Q: What surface of the target does this antibody Fv cover?

A: It covers a patch of helices and loops on a flavodoxin-like domain-containing protein from Methanomassiliicoccales, where methionine, valine, proline and phenylalanine lie among charged and polar residues. All structures and effects on binding here are computed rather than measured, and may be mistaken.

Q: The target sequence is: MKTLVTYLSLTGNTKKIAEAIYETISEEKEIKPLAEVKDLDDYNFVFIGFPVHQSGPPAKAKKFIESKAKGRKIALFVTHASPPGVPFLEPILVKCKVIADGSDLVGFFNCQGVLAQQVADMLLKMDDPKFQEFGKMRHTTVGHPNAEEVENARIFAKEIIKKI

The starting Fv, numbered sequentially along each chain, is: VH: EVQLQQSGAELVKPGASVKLSCTASGFTFTYYYAHWVKQRPEQGLEWIGRIDDGIGDLRYDPKFQGKATITADTSSNSAYLQVSSLTSEDTAVYYCARSPYLPPGMNYWGQGTSVTVSS VL: DIQMTQTTSSLSASLGDRVTISCRASQDIYNFLNWYQQKPDGTVKLLIYYASSLYSGVPSRFSGSGSGTDYSLTISNLEQEDVATYFCQQTLDDVWTFGGGTKLEIK

Predicted starting complex, target first:
Amino acid sequence: MKTLVTYLSLTGNTKKIAEAIYETISEEKEIKPLAEVKDLDDYNFVFIGFPVHQSGPPAKAKKFIESKAKGRKIALFVTHASPPGVPFLEPILVKCKVIADGSDLVGFFNCQGVLAQQVADMLLKMDDPKFQEFGKMRHTTVGHPNAEEVENARIFAKEIIKKI
Amino acid sequence: EVQLQQSGAELVKPGASVKLSCTASGFTFTYYYAHWVKQRPEQGLEWIGRIDDGIGDLRYDPKFQGKATITADTSSNSAYLQVSSLTSEDTAVYYCARSPYLPPGMNYWGQGTSVTVSS
Amino acid sequence: DIQMTQTTSSLSASLGDRVTISCRASQDIYNFLNWYQQKPDGTVKLLIYYASSLYSGVPSRFSGSGSGTDYSLTISNLEQEDVATYFCQQTLDDVWTFGGGTKLEIK
Repeated sequence: MKTLVTYLSLTGNTKKIAEAIYETISEEKEIKPLAEVKDLDDYNFVFIGFPVHQSGPPAKAKKFIESKAKGRKIALFVTHASPPGVPFLEPILVKCKVIADGSDLVGFFNCQGVLAQQVADMLLKMDDPKFQEFGKMRHTTVGHPNAEEVENARIFAKEIIKKI
Repeated sequence: EVQLQQSGAELVKPGASVKLSCTASGFTFTYYYAHWVKQRPEQGLEWIGRIDDGIGDLRYDPKFQGKATITADTSSNSAYLQVSSLTSEDTAVYYCARSPYLPPGMNYWGQGTSVTVSS
Repeated sequence: DIQMTQTTSSLSASLGDRVTISCRASQDIYNFLNWYQQKPDGTVKLLIYYASSLYSGVPSRFSGSGSGTDYSLTISNLEQEDVATYFCQQTLDDVWTFGGGTKLEIK
């Protein structure tokens, strides 16, 4: 049995979680950026991670999952900048899950990561107060994923390994 | 105030092309999707596609691939729809609309542009 | 792509009535369902988003419900200004498909 941890990461948020998951796996394992994965033939299970991008899964992650992970047992891990309890987070996470509808999705993890300044600036320019307020809250995202969030990712990985 | 102003009515011959415009005021298209929607006489709304030129996101309903071309020009804060190889099936009102990346969706609409294809 | 069906193409009702308009998706759309009103003059407005969220400025007599593949728009206490055609739309995937519309008239 061989497990892959693969990820797309722009600012390091998702990579940090991917590394924590990888370290937790005691059996045969690999970790690779998403772009370096040609196929999944050598793996029995795959952890696939990506950041939220444009209020949903990035196109590269969506394309990879829909084409290469079809019919496969997978778990997803997603980083986003939203504080806990923000109402618009749920629709975003649903969009991330549904790209795995063609796969056997055995687990889904999410946590906060730092909001890029460029994204915060964009949110502040939108004419919707809820996006503007989210952009104003960038300073609260600094330091995420934090040690507790990283530990929760390790717990998630242990629970997933028990199920497979 | 957010407004979408569409170009005027078109009377065109079969086989020609037409290019419709949608100009935004009160916001910049750079941070929003611009959508195009077709409505044939006495028919429903058909989503043609969307563009966000700032992030390079361009999507079409497959049935309009090759028939419709959506573009944007950030310098004029405008989106465009070109409909080619016109037939009587292309006679319709064409709407532009904007949406953010998240809900709520297509929350501002232009007034519509009537296109009539006749010989 | 995802198909949206509004089986009732037209409805006739009296002022003050409660009216329900139905919409069915060809697959689970996870509440990514919007409702739009098109007035006879062609003006289109968003009413409901994410299945049940009332858009800003829309009267509270409009409400949305449903889940999975089956969704509804309800208009309570029907008013003359509610004469319009009502469209559902899914926004789950990259192609934002509309339903065929339901035309509402006052008797």

What happens with light Phe32Asp?

A: Light Phe32, in CDR-L1, rests against target Pro91, Val94 and Lys95. The predicted effect is strongly negative, and the variant has no reliable bound pose. A short, charged side chain is probably a poor replacement for a ring covering this largely nonpolar stretch of helix.

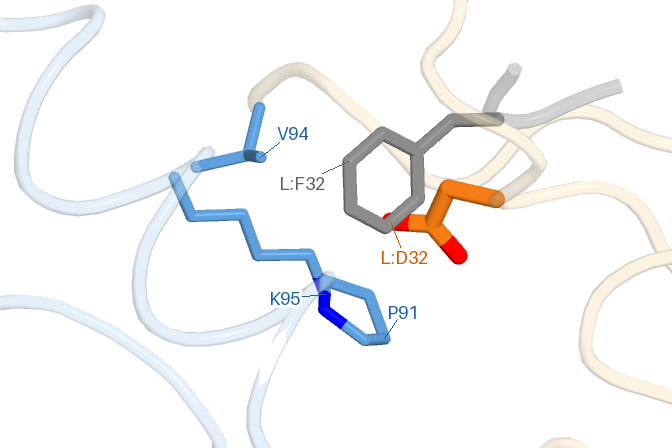
Light Phe32Asp is shown by target Pro91, Val94 and Lys95, with the old side chain gray, the new one orange and target residues blue. The close-ups each come from a single predicted structure, whose polar contacts are dashed; some don't hold up in repeat predictions, and the text doesn't count them.

Q: And heavy Tyr31Lys, in CDR-H1?

A: The tyrosine lies against target Met122 and Lys125 and hydrogen-bonds to the latter. Here the predicted effect is negative. The variant cannot be placed with confidence, but a positive charge beside target Lys125 may be repelled.

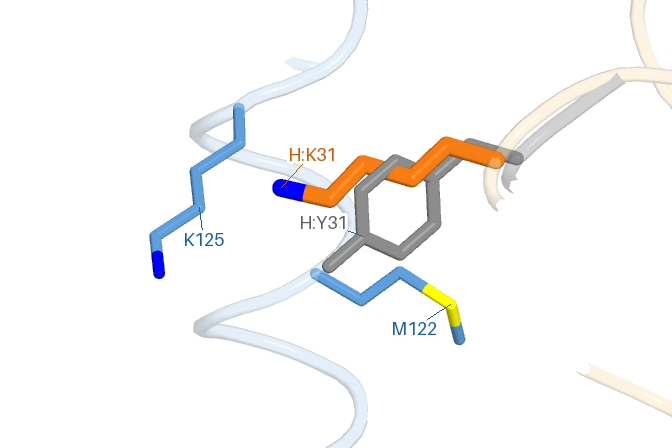
Heavy Tyr31Lys is shown with target Met122 and Lys125.

Q: What about heavy Tyr101Thr, in CDR-H3?

A: This tyrosine contacts target Met122. The predicted effect is positive, and the variant becomes the current lead. Threonine makes two hydrogen bonds with target Ser55, one involving backbone, while heavy Tyr31 loses its hydrogen bond to target Lys125. A small polar residue seems to suit the loop around that serine.

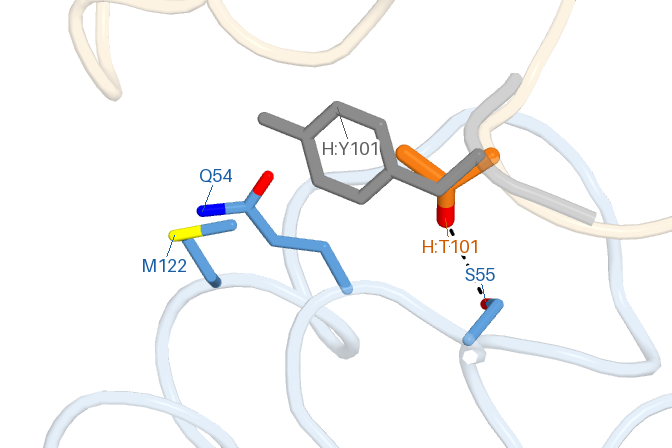
Heavy Tyr101Thr is shown with target Gln54, Ser55 and Met122.

Q: Building on that, how does heavy Tyr32Ile fare?

A: Heavy Tyr32, in CDR-H1, sits against target Met126 and hydrogen-bonds to both the backbone and side chain of target Asp127. Replacing it has a strongly negative predicted effect, and no dependable pose emerges. Isoleucine's side chain cannot form those bonds, which probably contributes.

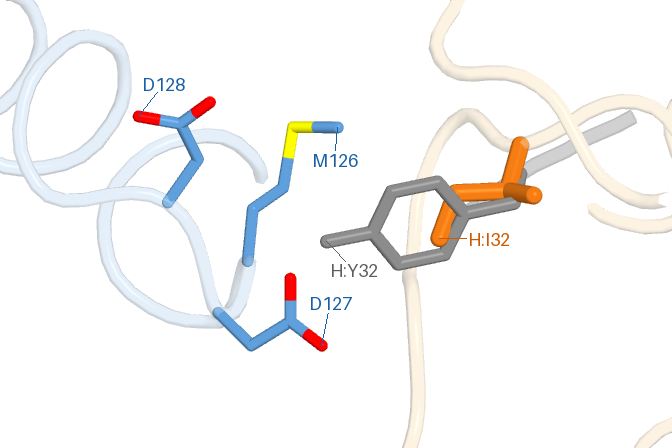
Heavy Tyr32Ile is overlaid on the earlier pose by target Met126, Asp127 and Asp128.

Q: Suppose heavy Tyr32Leu comes with light Thr91Ile and light Leu92Ser?

A: The tyrosine has the contacts just described. In CDR-L3, light Thr91 grazes target Lys95, and light Leu92 grazes target Lys95 and Val98. The predicted effect is again strongly negative, with the pose uncertain. Losing the tyrosine is a plausible cause, though the three substitutions cannot be separated.

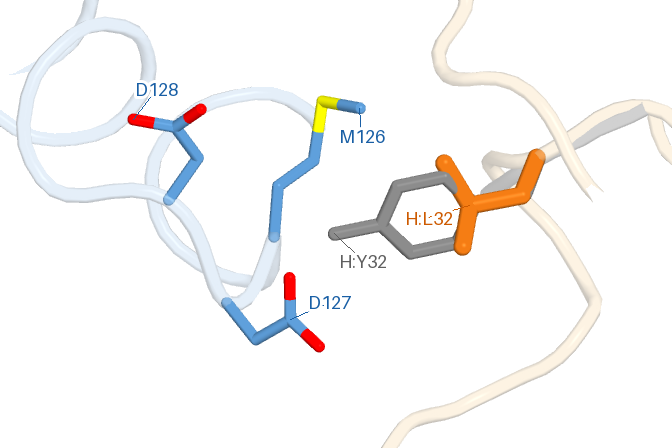
Heavy Tyr32Leu is overlaid on the earlier pose by target Met126, Asp127 and Asp128.

Q: What comes of heavy Gly26Asn, heavy Tyr31Val and light Asp94Asn?

A: Heavy Gly26 in CDR-H1 just reaches target Asp127, heavy Tyr31 lies on target Met122 and Lys125, and light Asp94 in CDR-L3 forms a salt bridge with target Lys62. Together they have a strongly negative predicted effect. There is no trustworthy pose to explain it, though losing the charge pair or glycine's backbone freedom could matter.

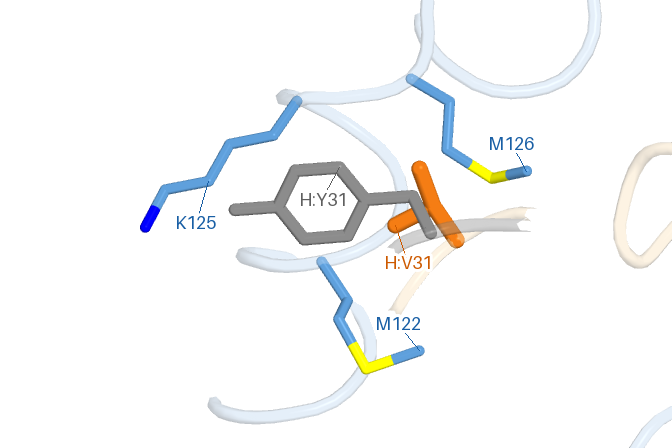
Heavy Tyr31Val is overlaid on the earlier pose by target Met122, Lys125 and Met126.

Q: And Phe27Tyr, Pro100Phe and Leu102Trp, all in the heavy chain?

A: Heavy Phe27 in CDR-H1 brushes target Asp127. In CDR-H3, heavy Pro100 meets target Phe131, and heavy Leu102 meets target Ser55, Ile92 and Phe131. The predicted effect is strongly negative, and the Fv finds no convincing placement. Two bulky rings may crowd CDR-H3, or the loop may need its proline, but neither idea is isolated here.

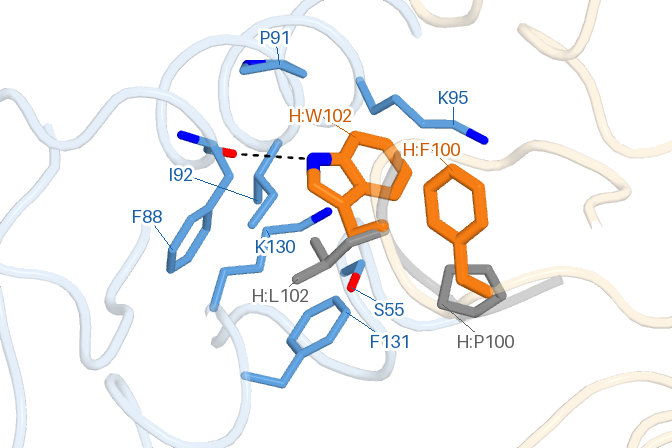
Heavy Leu102Trp and Pro100Phe are shown with target residues including Ser55, Ile92 and Phe131.

Q: What does heavy Pro103Leu do?

A: This CDR-H3 proline makes only marginal contact with target Phe131. The predicted effect is positive, so the substitution joins heavy Tyr101Thr in the current lead. Leucine settles against target Pro91. Heavy Leu102 trades target Phe131 for Lys95, and heavy Thr101 loses its backbone hydrogen bond to target Ser55. The longer nonpolar side chain probably reaches the helix well enough to outweigh those losses.

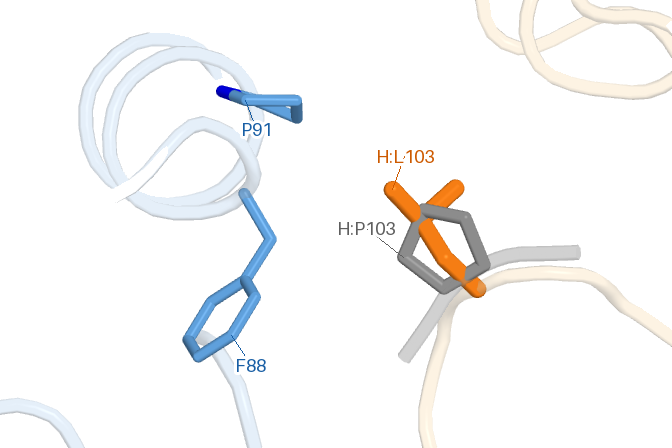
Heavy Pro103Leu is shown with target Phe88 and Pro91.

Q: How about heavy Tyr33Lys with light Tyr49Glu and light Asp94Glu?

A: Light Tyr49, in the framework, skims target Lys130. Neither heavy Tyr33 in CDR-H1 nor light Asp94 has a persistent contact in the current lead. The predicted effect comes out negative. None of the new residues holds a contact, but CDR-H3 changes partners. Heavy Thr101 loses its hydrogen bond to target Ser55. Heavy Leu102 and Leu103 leave target Lys95 and Pro91, respectively, for Phe131, with heavy Leu102 also reaching target Phe134. The cost may therefore be indirect.

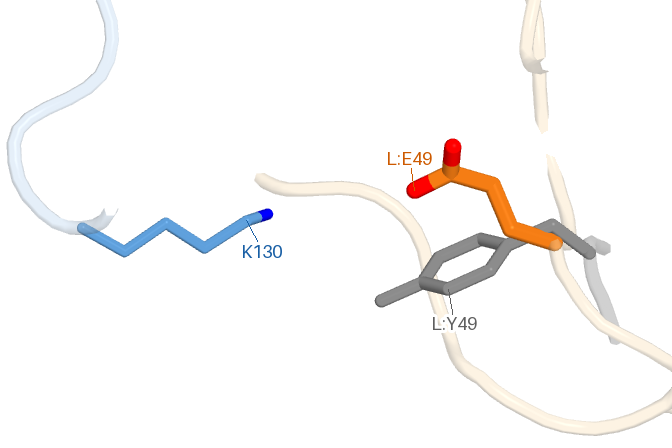
Light Tyr49Glu is shown with target Lys130.

Q: What about heavy Thr28Asp?

A: This CDR-H1 threonine has no lasting contact with the target. The predicted effect is neutral, and the current lead stays. Aspartate finds no partner either, which probably explains the tolerance.

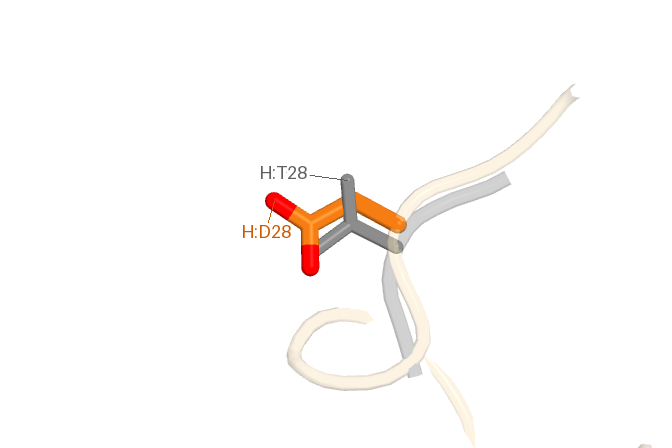
Heavy Thr28Asp is shown with no target residue near enough to draw.

Q: And heavy Tyr33Asn?

A: Heavy Tyr33 does not consistently engage the target in the current lead. The prediction is essentially unchanged, so the substitution is not kept. Asparagine also lacks a stable contact, suggesting that the ring contributes little in this setting.

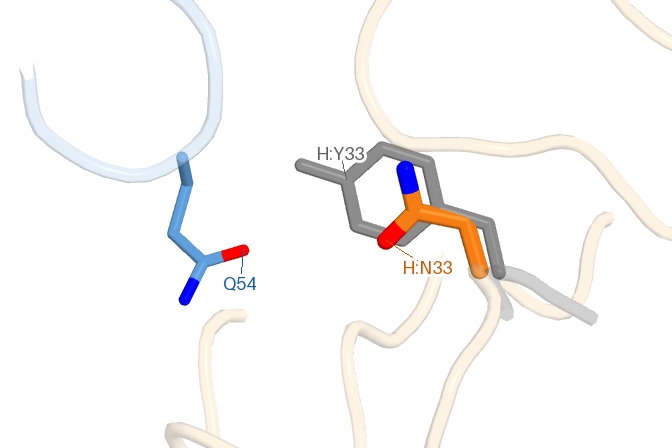
Heavy Tyr33Asn is shown with target Gln54.

Q: What follows from heavy Tyr32Gly, heavy Arg59Lys and light Tyr30Arg?

A: Heavy Tyr32 holds target Met126 and Asp127, and heavy Arg59 in CDR-H2 grazes target Ala59. Light Tyr30 in CDR-L1 covers target Val94 and Val98 and hydrogen-bonds to target Asp101. The predicted effect is negative, and the pose shifts. The glycine only brushes target Gln54, the lysine has no regular partner, and the new arginine keeps just target Val94.

Heavy Arg98 loses its salt bridge to target Asp127, heavy Tyr31 leaves target Lys125, and heavy Ile55 leaves target Gln54. Heavy Phe27 now meets target Lys125, and heavy Tyr33 touches and hydrogen-bonds to target Gln54. These gains apparently cannot make up for the losses.

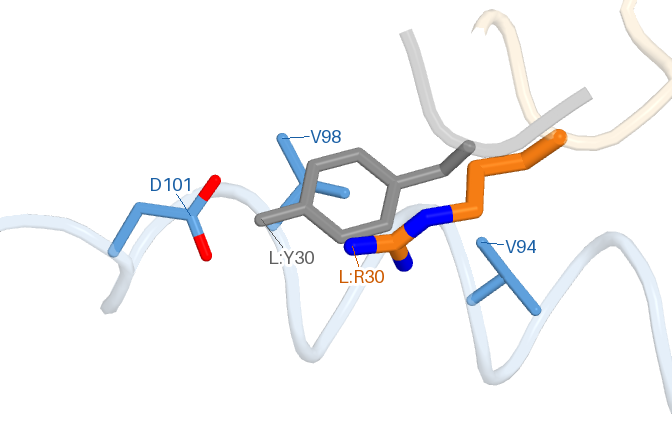
Light Tyr30Arg is shown with target Val94, Val98 and Asp101.

Q: What if the heavy chain takes Thr28Asp, Tyr31Val and Asp52Phe together?

A: Heavy Tyr31 lies on target Met122 and Lys125, while heavy Thr28 and, in CDR-H2, heavy Asp52 have no stable contacts. The predicted effect is positive, and all three enter the current lead. Valine keeps both contacts and adds target Met126. The aspartate lightly touches target Lys125, the phenylalanine grazes target Met122, and heavy Ile55 gains contact with that methionine too.

Better nonpolar coverage of the methionines is a plausible reason, but no single substitution can take the credit. Heavy Thr28Asp alone is neutral, and heavy Tyr31Val also occurs in a strongly negative combination.

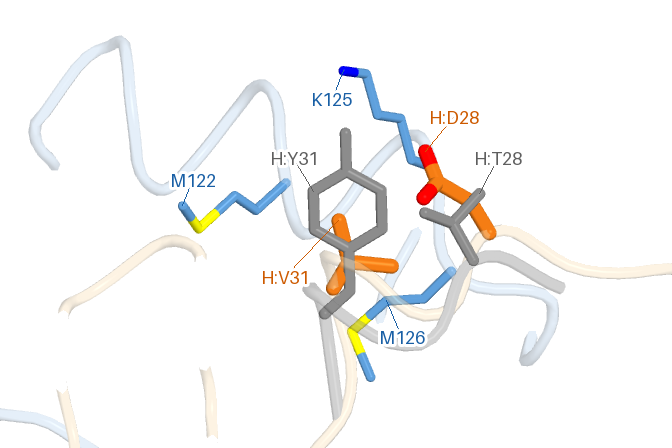
Heavy Tyr31Val and Thr28Asp are shown with target Met122, Lys125 and Met126.

Q: How do heavy Asp53Gln, Leu58Ile and Asn107His fare?

A: The first two sit in CDR-H2 and the third in CDR-H3, all without persistent target contacts. Their predicted effect is neutral, and they are not carried forward. The new residues remain unengaged. Heavy Phe52 takes over from heavy Ile55 against target Met122, possibly an even exchange.

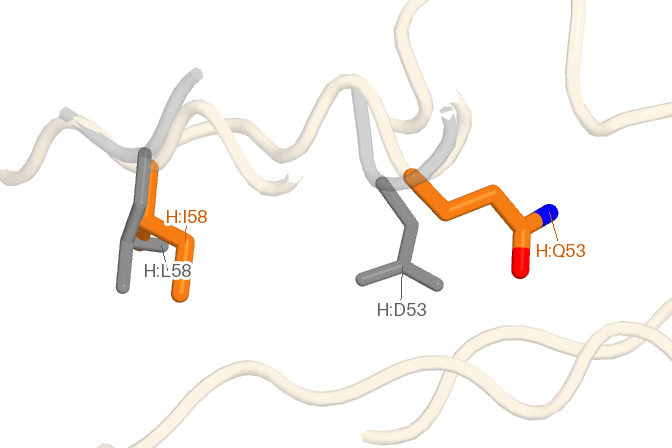
Heavy Asp53Gln and Leu58Ile are shown with no target residue near enough to draw.

Q: And heavy Leu102Trp by itself?

A: In the current lead, this leucine rests against target Ser55 and Lys95. The substitution has a negative predicted effect. Tryptophan instead meets target Phe88, Ile92 and Phe131. Heavy Thr101 swaps its hydrogen bond to target Ser55 for one involving backbone, and heavy Phe52 closes on target Met122. The large ring may disturb the loop's fit, though the contacts alone do not explain the result.

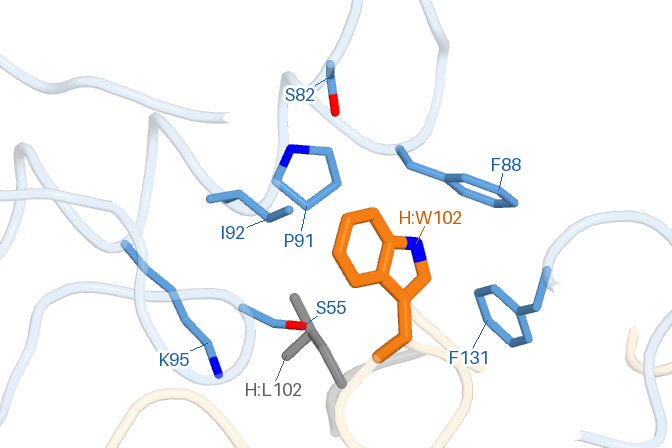
Heavy Leu102Trp is shown with target residues including Ser55, Phe88, Ile92, Lys95 and Phe131.

Q: Which design is best overall?

A: It is the one carrying heavy Thr28Asp, Tyr31Val, Asp52Phe, Tyr101Thr and Pro103Leu, with the light chain unchanged. Against the start, the predicted effect is strongly positive, and the interface is modelled with confidence.

Its sequence is: VH: EVQLQQSGAELVKPGASVKLSCTASGFDFTVYYAHWVKQRPEQGLEWIGRIFDGIGDLRYDPKFQGKATITADTSSNSAYLQVSSLTSEDTAVYYCARSPTLLPGMNYWGQGTSVTVSS VL: DIQMTQTTSSLSASLGDRVTISCRASQDIYNFLNWYQQKPDGTVKLLIYYASSLYSGVPSRFSGSGSGTDYSLTISNLEQEDVATYFCQQTLDDVWTFGGGTKLEIK

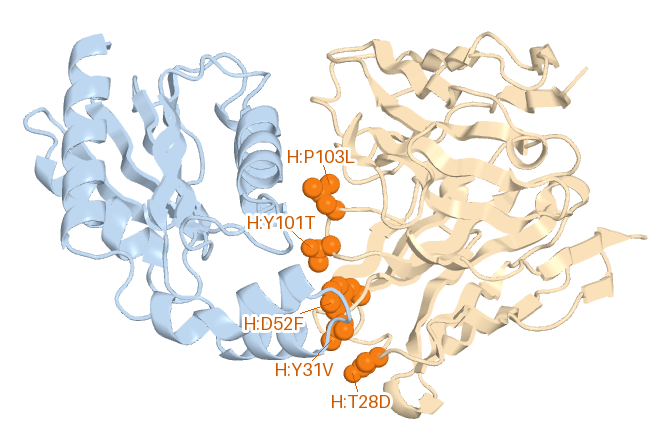
The whole final complex is shown with the target pale blue, the binder pale orange and side chains that differ from the start as orange spheres.

Q: So what does this target want from a binder?

A: The predictions favor keeping two aromatic anchors: light Phe32 on target Pro91, Val94 and Lys95, and heavy Tyr32 on target Met126 and Asp127. In CDR-H3 they favor small, polar heavy Thr101 by target Ser55, followed by two aliphatic residues, heavy Leu102 against target Ser55 and Lys95 and heavy Leu103 against target Phe88 and Pro91.

Other modelled contacts have less direct support. Nonpolar heavy Val31 and Ile55 cover target Met122, heavy Pro100 meets target Phe131, and light Tyr30 spans target Val94, Val98 and Asp101. Heavy Tyr33, Ile55 and Asp57 surround target Gln54. Salt bridges join heavy Arg98 to target Asp127 and light Asp94 to target Lys62.

The predictions disfavor aspartate at light 32, lysine at heavy 31, tryptophan at heavy 102, and giving up the hydrogen-bonding ring at heavy 32.